Client: The target is a DUF6314 domain-containing protein from Rhodobacterales: MLTLADFAGTWRLHRTIEDHLGPPGRFEGVASLRPEGDGLRYREDGVLRLGDGPAMAAHRDYLWHHAGDLIEVRFPDGRPFHAFRPEGCAPGTDHPCGLDLYRVTYDVTAWPAWGTEWVVTGPAKDYRMRSAYRRA

The starting nanobody, numbered sequentially, is: QVKLEESGGGLVQAGGSLRLSCAASGRTFSLYAMGWFRQTPGKERELVAAIASSTGRTHYADSVKGRFTISRDNAKSTVYLQMNSLKPEDTAVYYCAATFSYFGDYYWGPGTQVTVSS

The predicted pose of the binder on its target:
């Protein structure tokens, strides 16, 4: 079983987006997990392209903490987002947001390579994002 | 990344009609799913209508089906809400919203007041 400390450092990030209601997409960038308080600050920066559209700078920040055997992920303002077990390939907890639903799976079976899959559904959303992380 | 600005709100008699417009800045308008939300004081914003980016597929709250129509004009970077058969219960601040397939954050306009008098 991995610990929070195993994720610390810098990761190259490649993401693909399969969208059933909008254009397909890809993201290329870097994610870092750096100590902050009693956890890690997750930050990703990169370039998103949707369809034939222009390159768009994109970033995300989260806070990662231990919650027993789980890793809890929160938004920067402290609101909960989801939690996952850093072992094997398993679903994390769902995140409802209004009428939208965000479902995630974490896969650490090929550590230190790891990845996520997000499935996002809602009235105007129906897309899947697959992310691959490799040590930088 | 996108700025939104609503217009077309105002005072209207019950049974009347209004058309709201939401102008978006930027060349990427066609990539966003768009929506209209409304809020009354003391309540959370509620979805009124949404329109997908690629397919143009629409969704409506049950309370407005058959009365409201969402549409978009990508050439003008504008989304519309045609509101017919208005009821006093439709009185609210109406917000335009935009989102896309990267964890779905919403960009919001400042809102426009719609008041329906009996």

Consultant: Every structure here is predicted, and every verdict on binding is computed from those structures rather than measured.

Client: What do S101G and Y102T do in CDR3?

Consultant: The predicted effect is strongly negative, and no reliable pose emerges. In the starting design, Ser101 rests on target Tyr127, while Tyr102 contacts target Arg15, Phe27, Leu48, Ala58 and Arg60 and hydrogen-bonds to Glu44. Threonine probably cannot span that surface, though glycine may also loosen the loop.

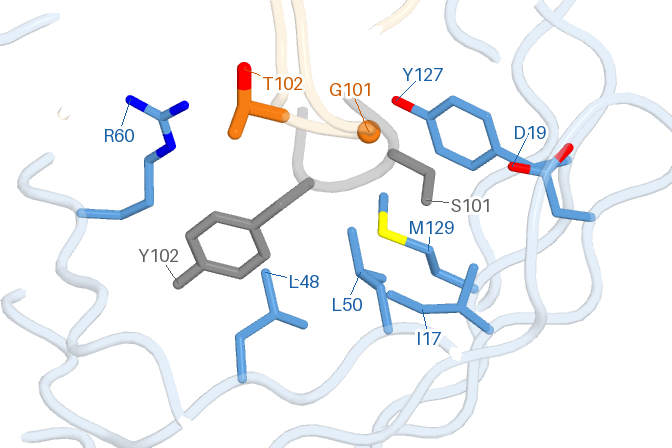
Y102T and S101G on the earlier pose near target Leu48, Arg60 and Tyr127, with old side chains gray, new ones orange and target residues blue. The close-ups each come from a single predicted structure, whose polar contacts are dashed; some don't hold up in repeat predictions, and the text doesn't count them.

Client: And S54F with F103Y?

Consultant: This mutant is predicted to be deleterious. CDR2's Ser54 has a backbone hydrogen bond to target Leu21, and Phe103 lies against target Arg60, Trp118 and Met129. An added hydroxyl might fit poorly there, but the mutant's placement is too uncertain to tell.

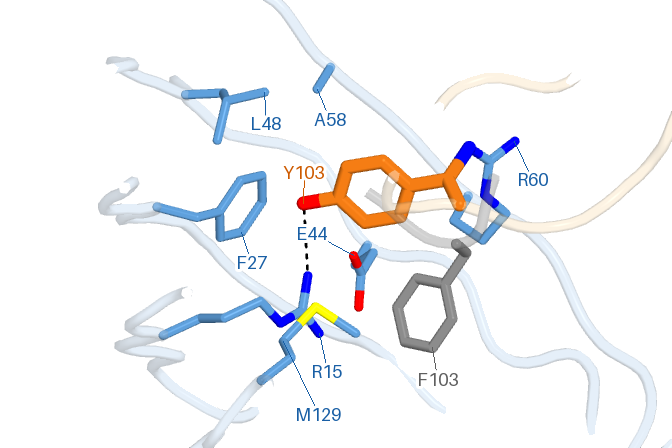
F103Y near target Phe27, Arg60 and Met129.

Client: How about S54N and T99V?

Consultant: They are inferior by the score, again without a dependable pose. Ser54 touches target Gly22, and CDR3's Thr99 meets target Lys125. Valine keeps threonine's shape but lacks its hydroxyl, which may matter beside a lysine.

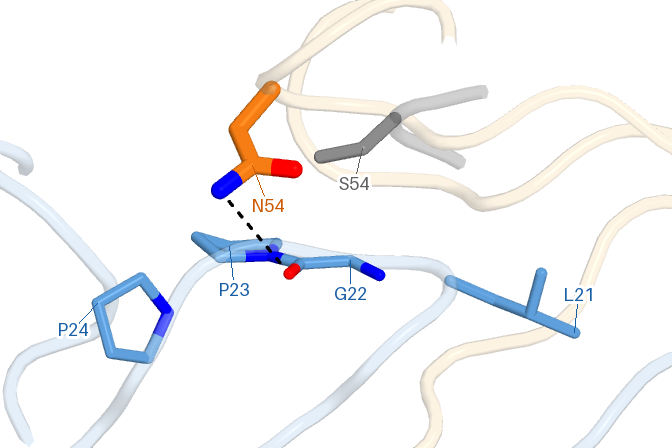
S54N beside target Leu21, Gly22 and Pro23.

Client: What about T99D with Y106F?

Consultant: The predicted effect is negative. Aspartate could in principle pair with target Lys125, while phenylalanine gives up the hydrogen bond from CDR3's Tyr106 to target Asp100. With no trustworthy pose, the cause stays open.

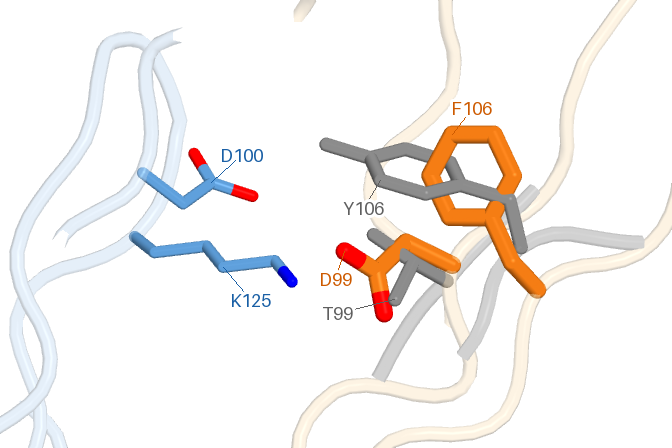
T99D and Y106F on the earlier pose, near target Asp100 and Lys125.

Client: And I51P with Y106S?

Consultant: That pair is predicted to be strongly deleterious, and its pose is unresolved. Ile51 only grazes target Ala124, so proline may act by distorting the strand leading into CDR2. Serine is probably too short to reach target Asp100.

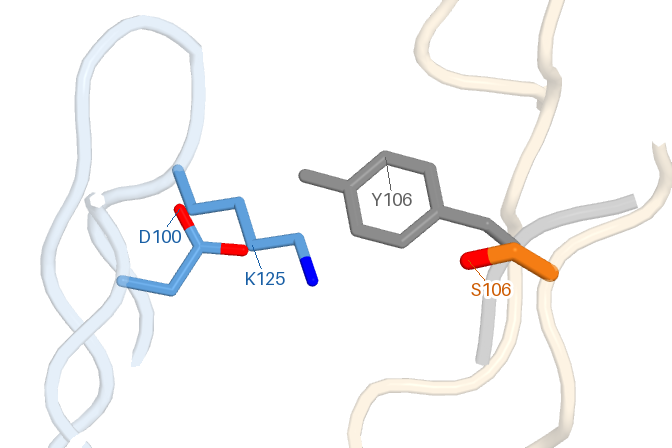
Y106S on the earlier pose, near target Asp100 and Lys125.

Client: What happens with T55I and G104P?

Consultant: The mutant is superior by the score and becomes the current lead. Gly104 offered a backbone hydrogen bond to target Lys125; in a shifted pose, Pro104 nestles against target Phe75, Phe81, His95, Cys97 and Tyr102. Proline's ring plausibly suits this aromatic patch. Ile55 stays against target Leu21, and binder Phe100 gains a backbone bond to Lys125, although Ser54 loses its bond to Leu21.

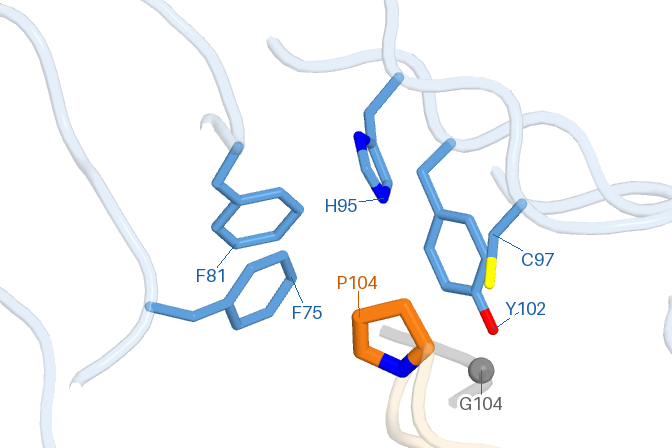
G104P, with the old binder laid onto the new pose, among target Phe75, Phe81 and Tyr102.

Client: What about F100T and Y106W?

Consultant: They are predicted to be neutral, so the lead stands. The pose moves, and Thr100 only brushes target Leu50 and Tyr127, without Phe100's backbone bond. Trp106 keeps the hydrogen bond to target Asp100 but leaves Cys97. New contacts, such as binder Ser101 with target Ile17, may offset the losses.

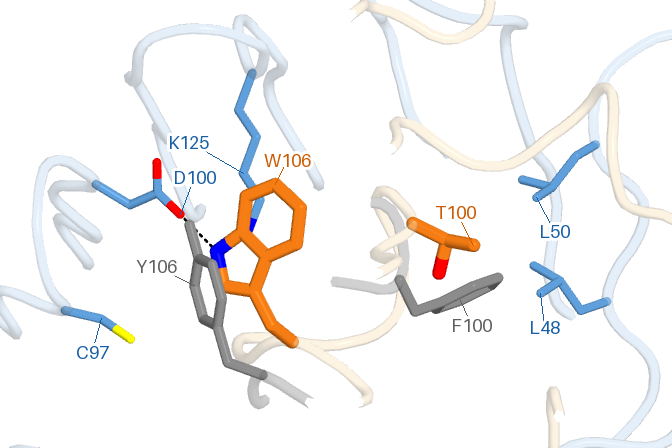
Y106W and F100T near target Leu50, Cys97, Asp100 and Lys125.

Client: And T28N with S54F?

Consultant: The predicted effect is positive, and both are carried forward. CDR1's residue 28 skims target Met56 either way. Where Ser54 made only glancing contact, Phe54 covers target Gly22, Pro23 and Leu50, the likelier source of the gain. S54F fared poorly earlier, but with another partner mutation and before the pose shifted.

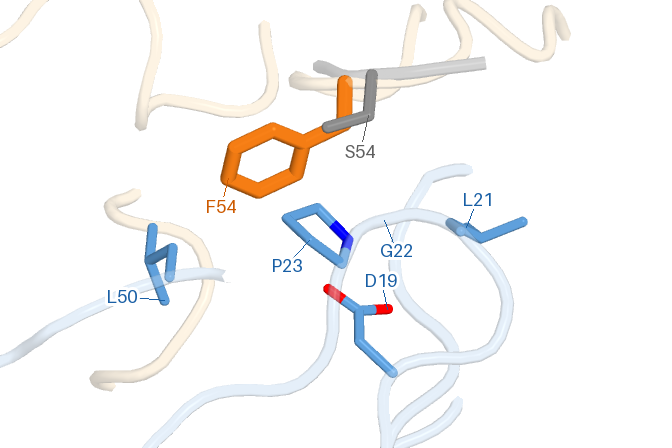
S54F beside target Gly22, Pro23 and Leu50.

Client: How do A52L and F54L compare?

Consultant: By the score, they are inferior. Leu52 touches target Leu21 and Ala124 just as alanine does, while Leu54 retains only Pro23. The pose shifts, and binder Ile55 and Arg57 lose Leu21, suggesting a poorer fit for CDR2 as a whole.

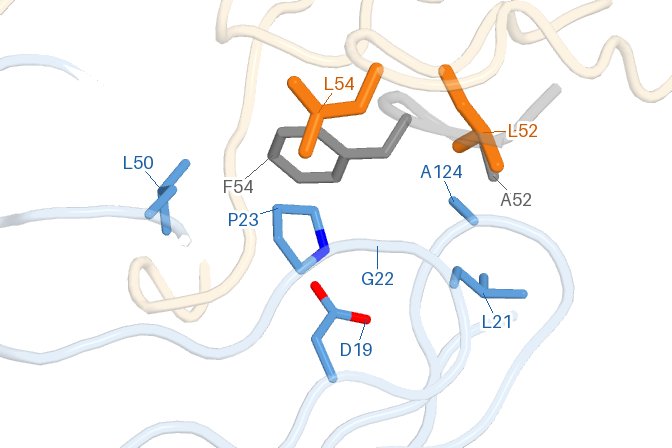
F54L and A52L near target Leu21, Pro23 and Ala124.

Client: What do S101V and F103R do?

Consultant: They are predicted to be beneficial, giving a new lead. Val101 keeps serine's backbone bond to target Lys125 but drops the one to Tyr127. Arg103 trades phenylalanine's packing on target Arg60 for a hydrogen bond to the backbone of target His59, and binder Phe54 gains target Leu21. A polar tip may suit position 103, though neither mutation is isolated.

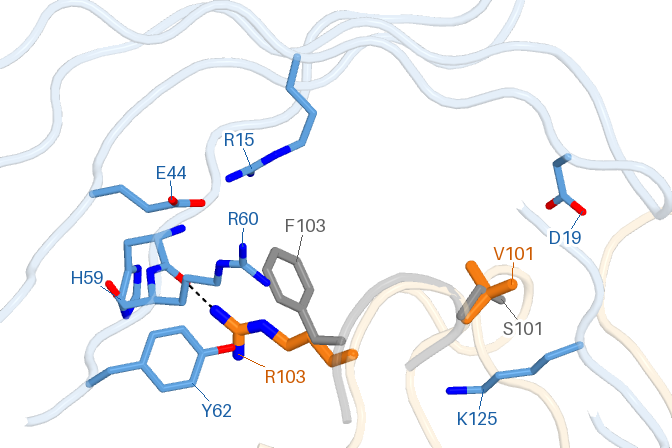
F103R and S101V near target His59, Arg60 and Lys125.

Client: And R103Q with Y106V?

Consultant: This mutant is superior by the score and takes over as the current lead. Gln103 keeps the bond to target His59 and also lies against Arg60, perhaps more comfortably without a positive charge. Val106 retains target Cys97 but loses Gly98 and the Asp100 hydrogen bond, so that bond appears dispensable here.

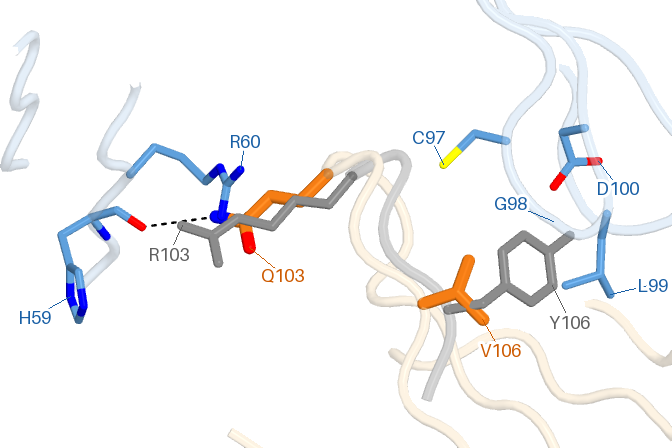
R103Q and Y106V near target His59, Arg60, Cys97 and Asp100.

Client: What about F54G and P104T?

Consultant: The predicted effect is strongly negative. Glycine surrenders all of Phe54's packing on target Leu21, Gly22, Pro23 and Leu50. Thr104 still touches target Phe75, Phe81 and Tyr102, so the missing phenyl ring is the clearer suspect, although proline's rigidity may count too.

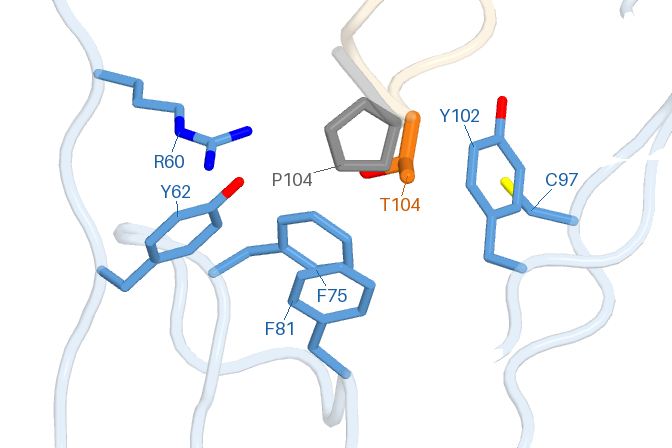
P104T among target Phe75, Phe81 and Tyr102.

Client: And V101R with V106Y?

Consultant: Together they are far inferior by the score. Arg101 gains a salt bridge to target Asp19 and contacts Leu21, while Tyr106 recovers its bond to target Asp100. However, residue 101 loses its backbone bond to target Lys125, and binder Phe54 loses Leu21. Arginine's bulk may disturb its neighbours more than the salt bridge repays.

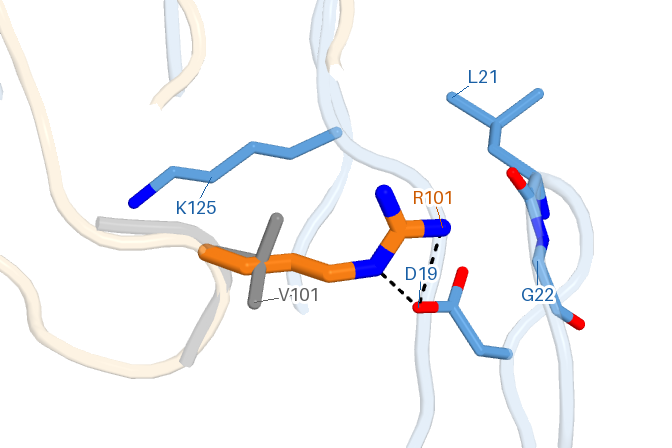
V101R near target Asp19, Leu21 and Lys125.

Client: How do F54I and R57Q fare?

Consultant: They are predicted to be strongly deleterious. Ile54 keeps target Gly22 and Pro23 but misses Leu21 and Leu50. Gln57 still touches Leu21 but lacks arginine's hydrogen bond to the backbone of target Gly122. Binder Ile55 also loses its backbone bond, so CDR2 seems to loosen.

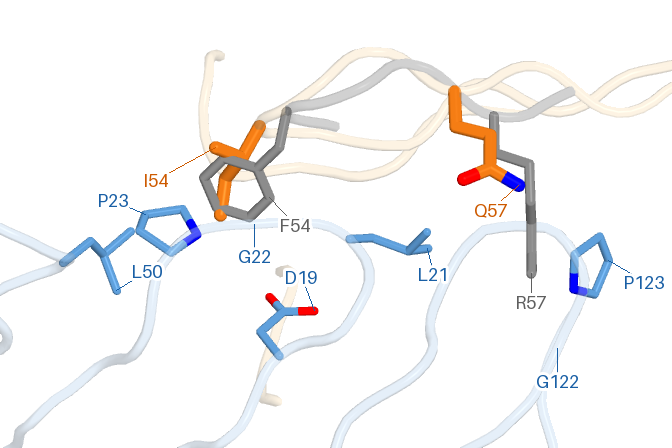
F54I and R57Q near target Leu21, Pro23, Leu50 and Gly122.

Client: What about G35H and T99D?

Consultant: The predicted effect is negative, and large. Gly35, in CDR1, grazes target Leu99, whereas His35 makes no lasting contact. Asp99 turns threonine's hydrogen bond with target Lys125 into a salt bridge, but sits near target Asp100. Repulsion is plausible, as is crowding by histidine, since framework Phe37 loses target Leu99.

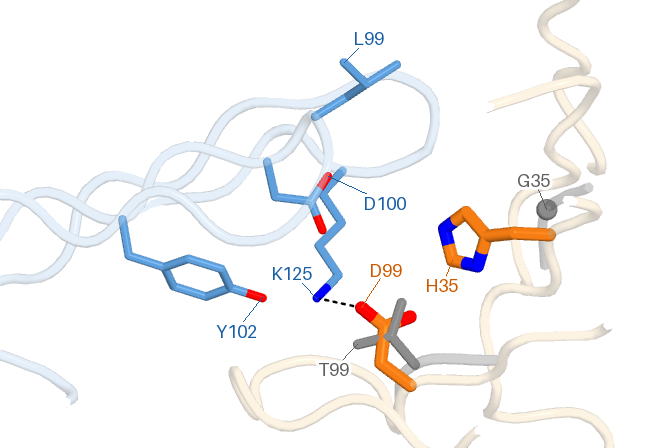
T99D and G35H near target Leu99, Asp100 and Lys125.

Client: And I55V with V101L?

Consultant: That mutant is inferior by the score. Val55 loses the backbone bond and most of the contact with target Leu21. Leu101 loses the backbone bond to target Lys125 and scarcely reaches Asp19 or Leu50. Even these conservative mutations seem to unsettle the backbone pairing.

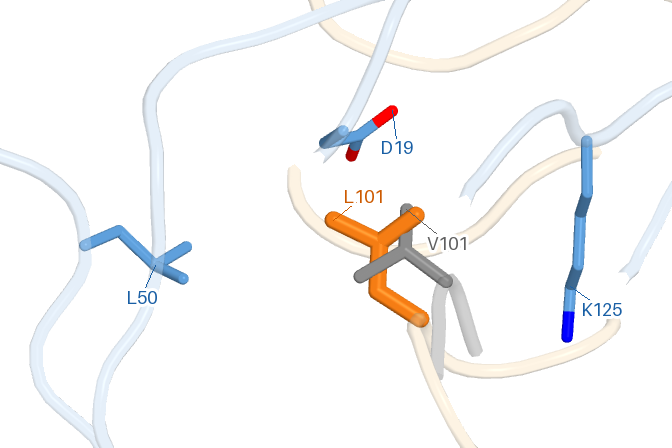
V101L near target Asp19, Leu50 and Lys125.

Client: Which design is best overall?

Consultant: The lead carrying T28N, S54F, T55I, S101V, F103Q, G104P and Y106V is far superior to the start by the score, with a confidently predicted interface: QVKLEESGGGLVQAGGSLRLSCAASGRNFSLYAMGWFRQTPGKERELVAAIASFIGRTHYADSVKGRFTISRDNAKSTVYLQMNSLKPEDTAVYYCAATFVYQPDVYWGPGTQVTVSS

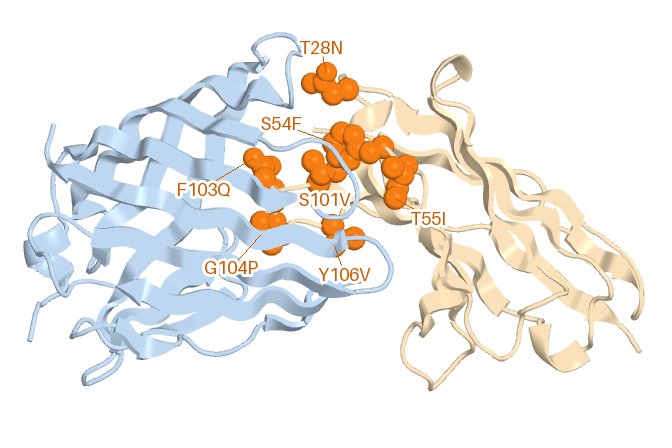
The final complex, with the target pale blue, the binder pale orange and side chains differing from the start as orange spheres.

Client: So what does this target want from a binder?

Consultant: Most mutations come in pairs, so individual preferences are inferences. In CDR2, the predictions favor an aromatic ring at 54 over target Leu21 to Pro23 and Leu50, isoleucine at 55 against Leu21, and arginine at 57 reaching Gly122. Framework Phe37 and Leu47 add hydrophobic contact with target Leu99.

In CDR3, they favor uncharged, polar Thr99 and compact Val101, which bond to target Lys125 along with the backbones of 100 and 103. Binder Tyr102 supplies a large ring across target Ile17, Leu50 and Tyr127 and a hydrogen bond to Asp19. Neutral Gln103 suits target His59 and Arg60, Pro104 fits the aromatic patch of target Phe75, Phe81 and Tyr102, and valine suffices at 106.

They disfavor mutants that replace the ring at 54, shrink 102, put a long side chain at 101 or place an acid at 99, even when a new salt bridge forms.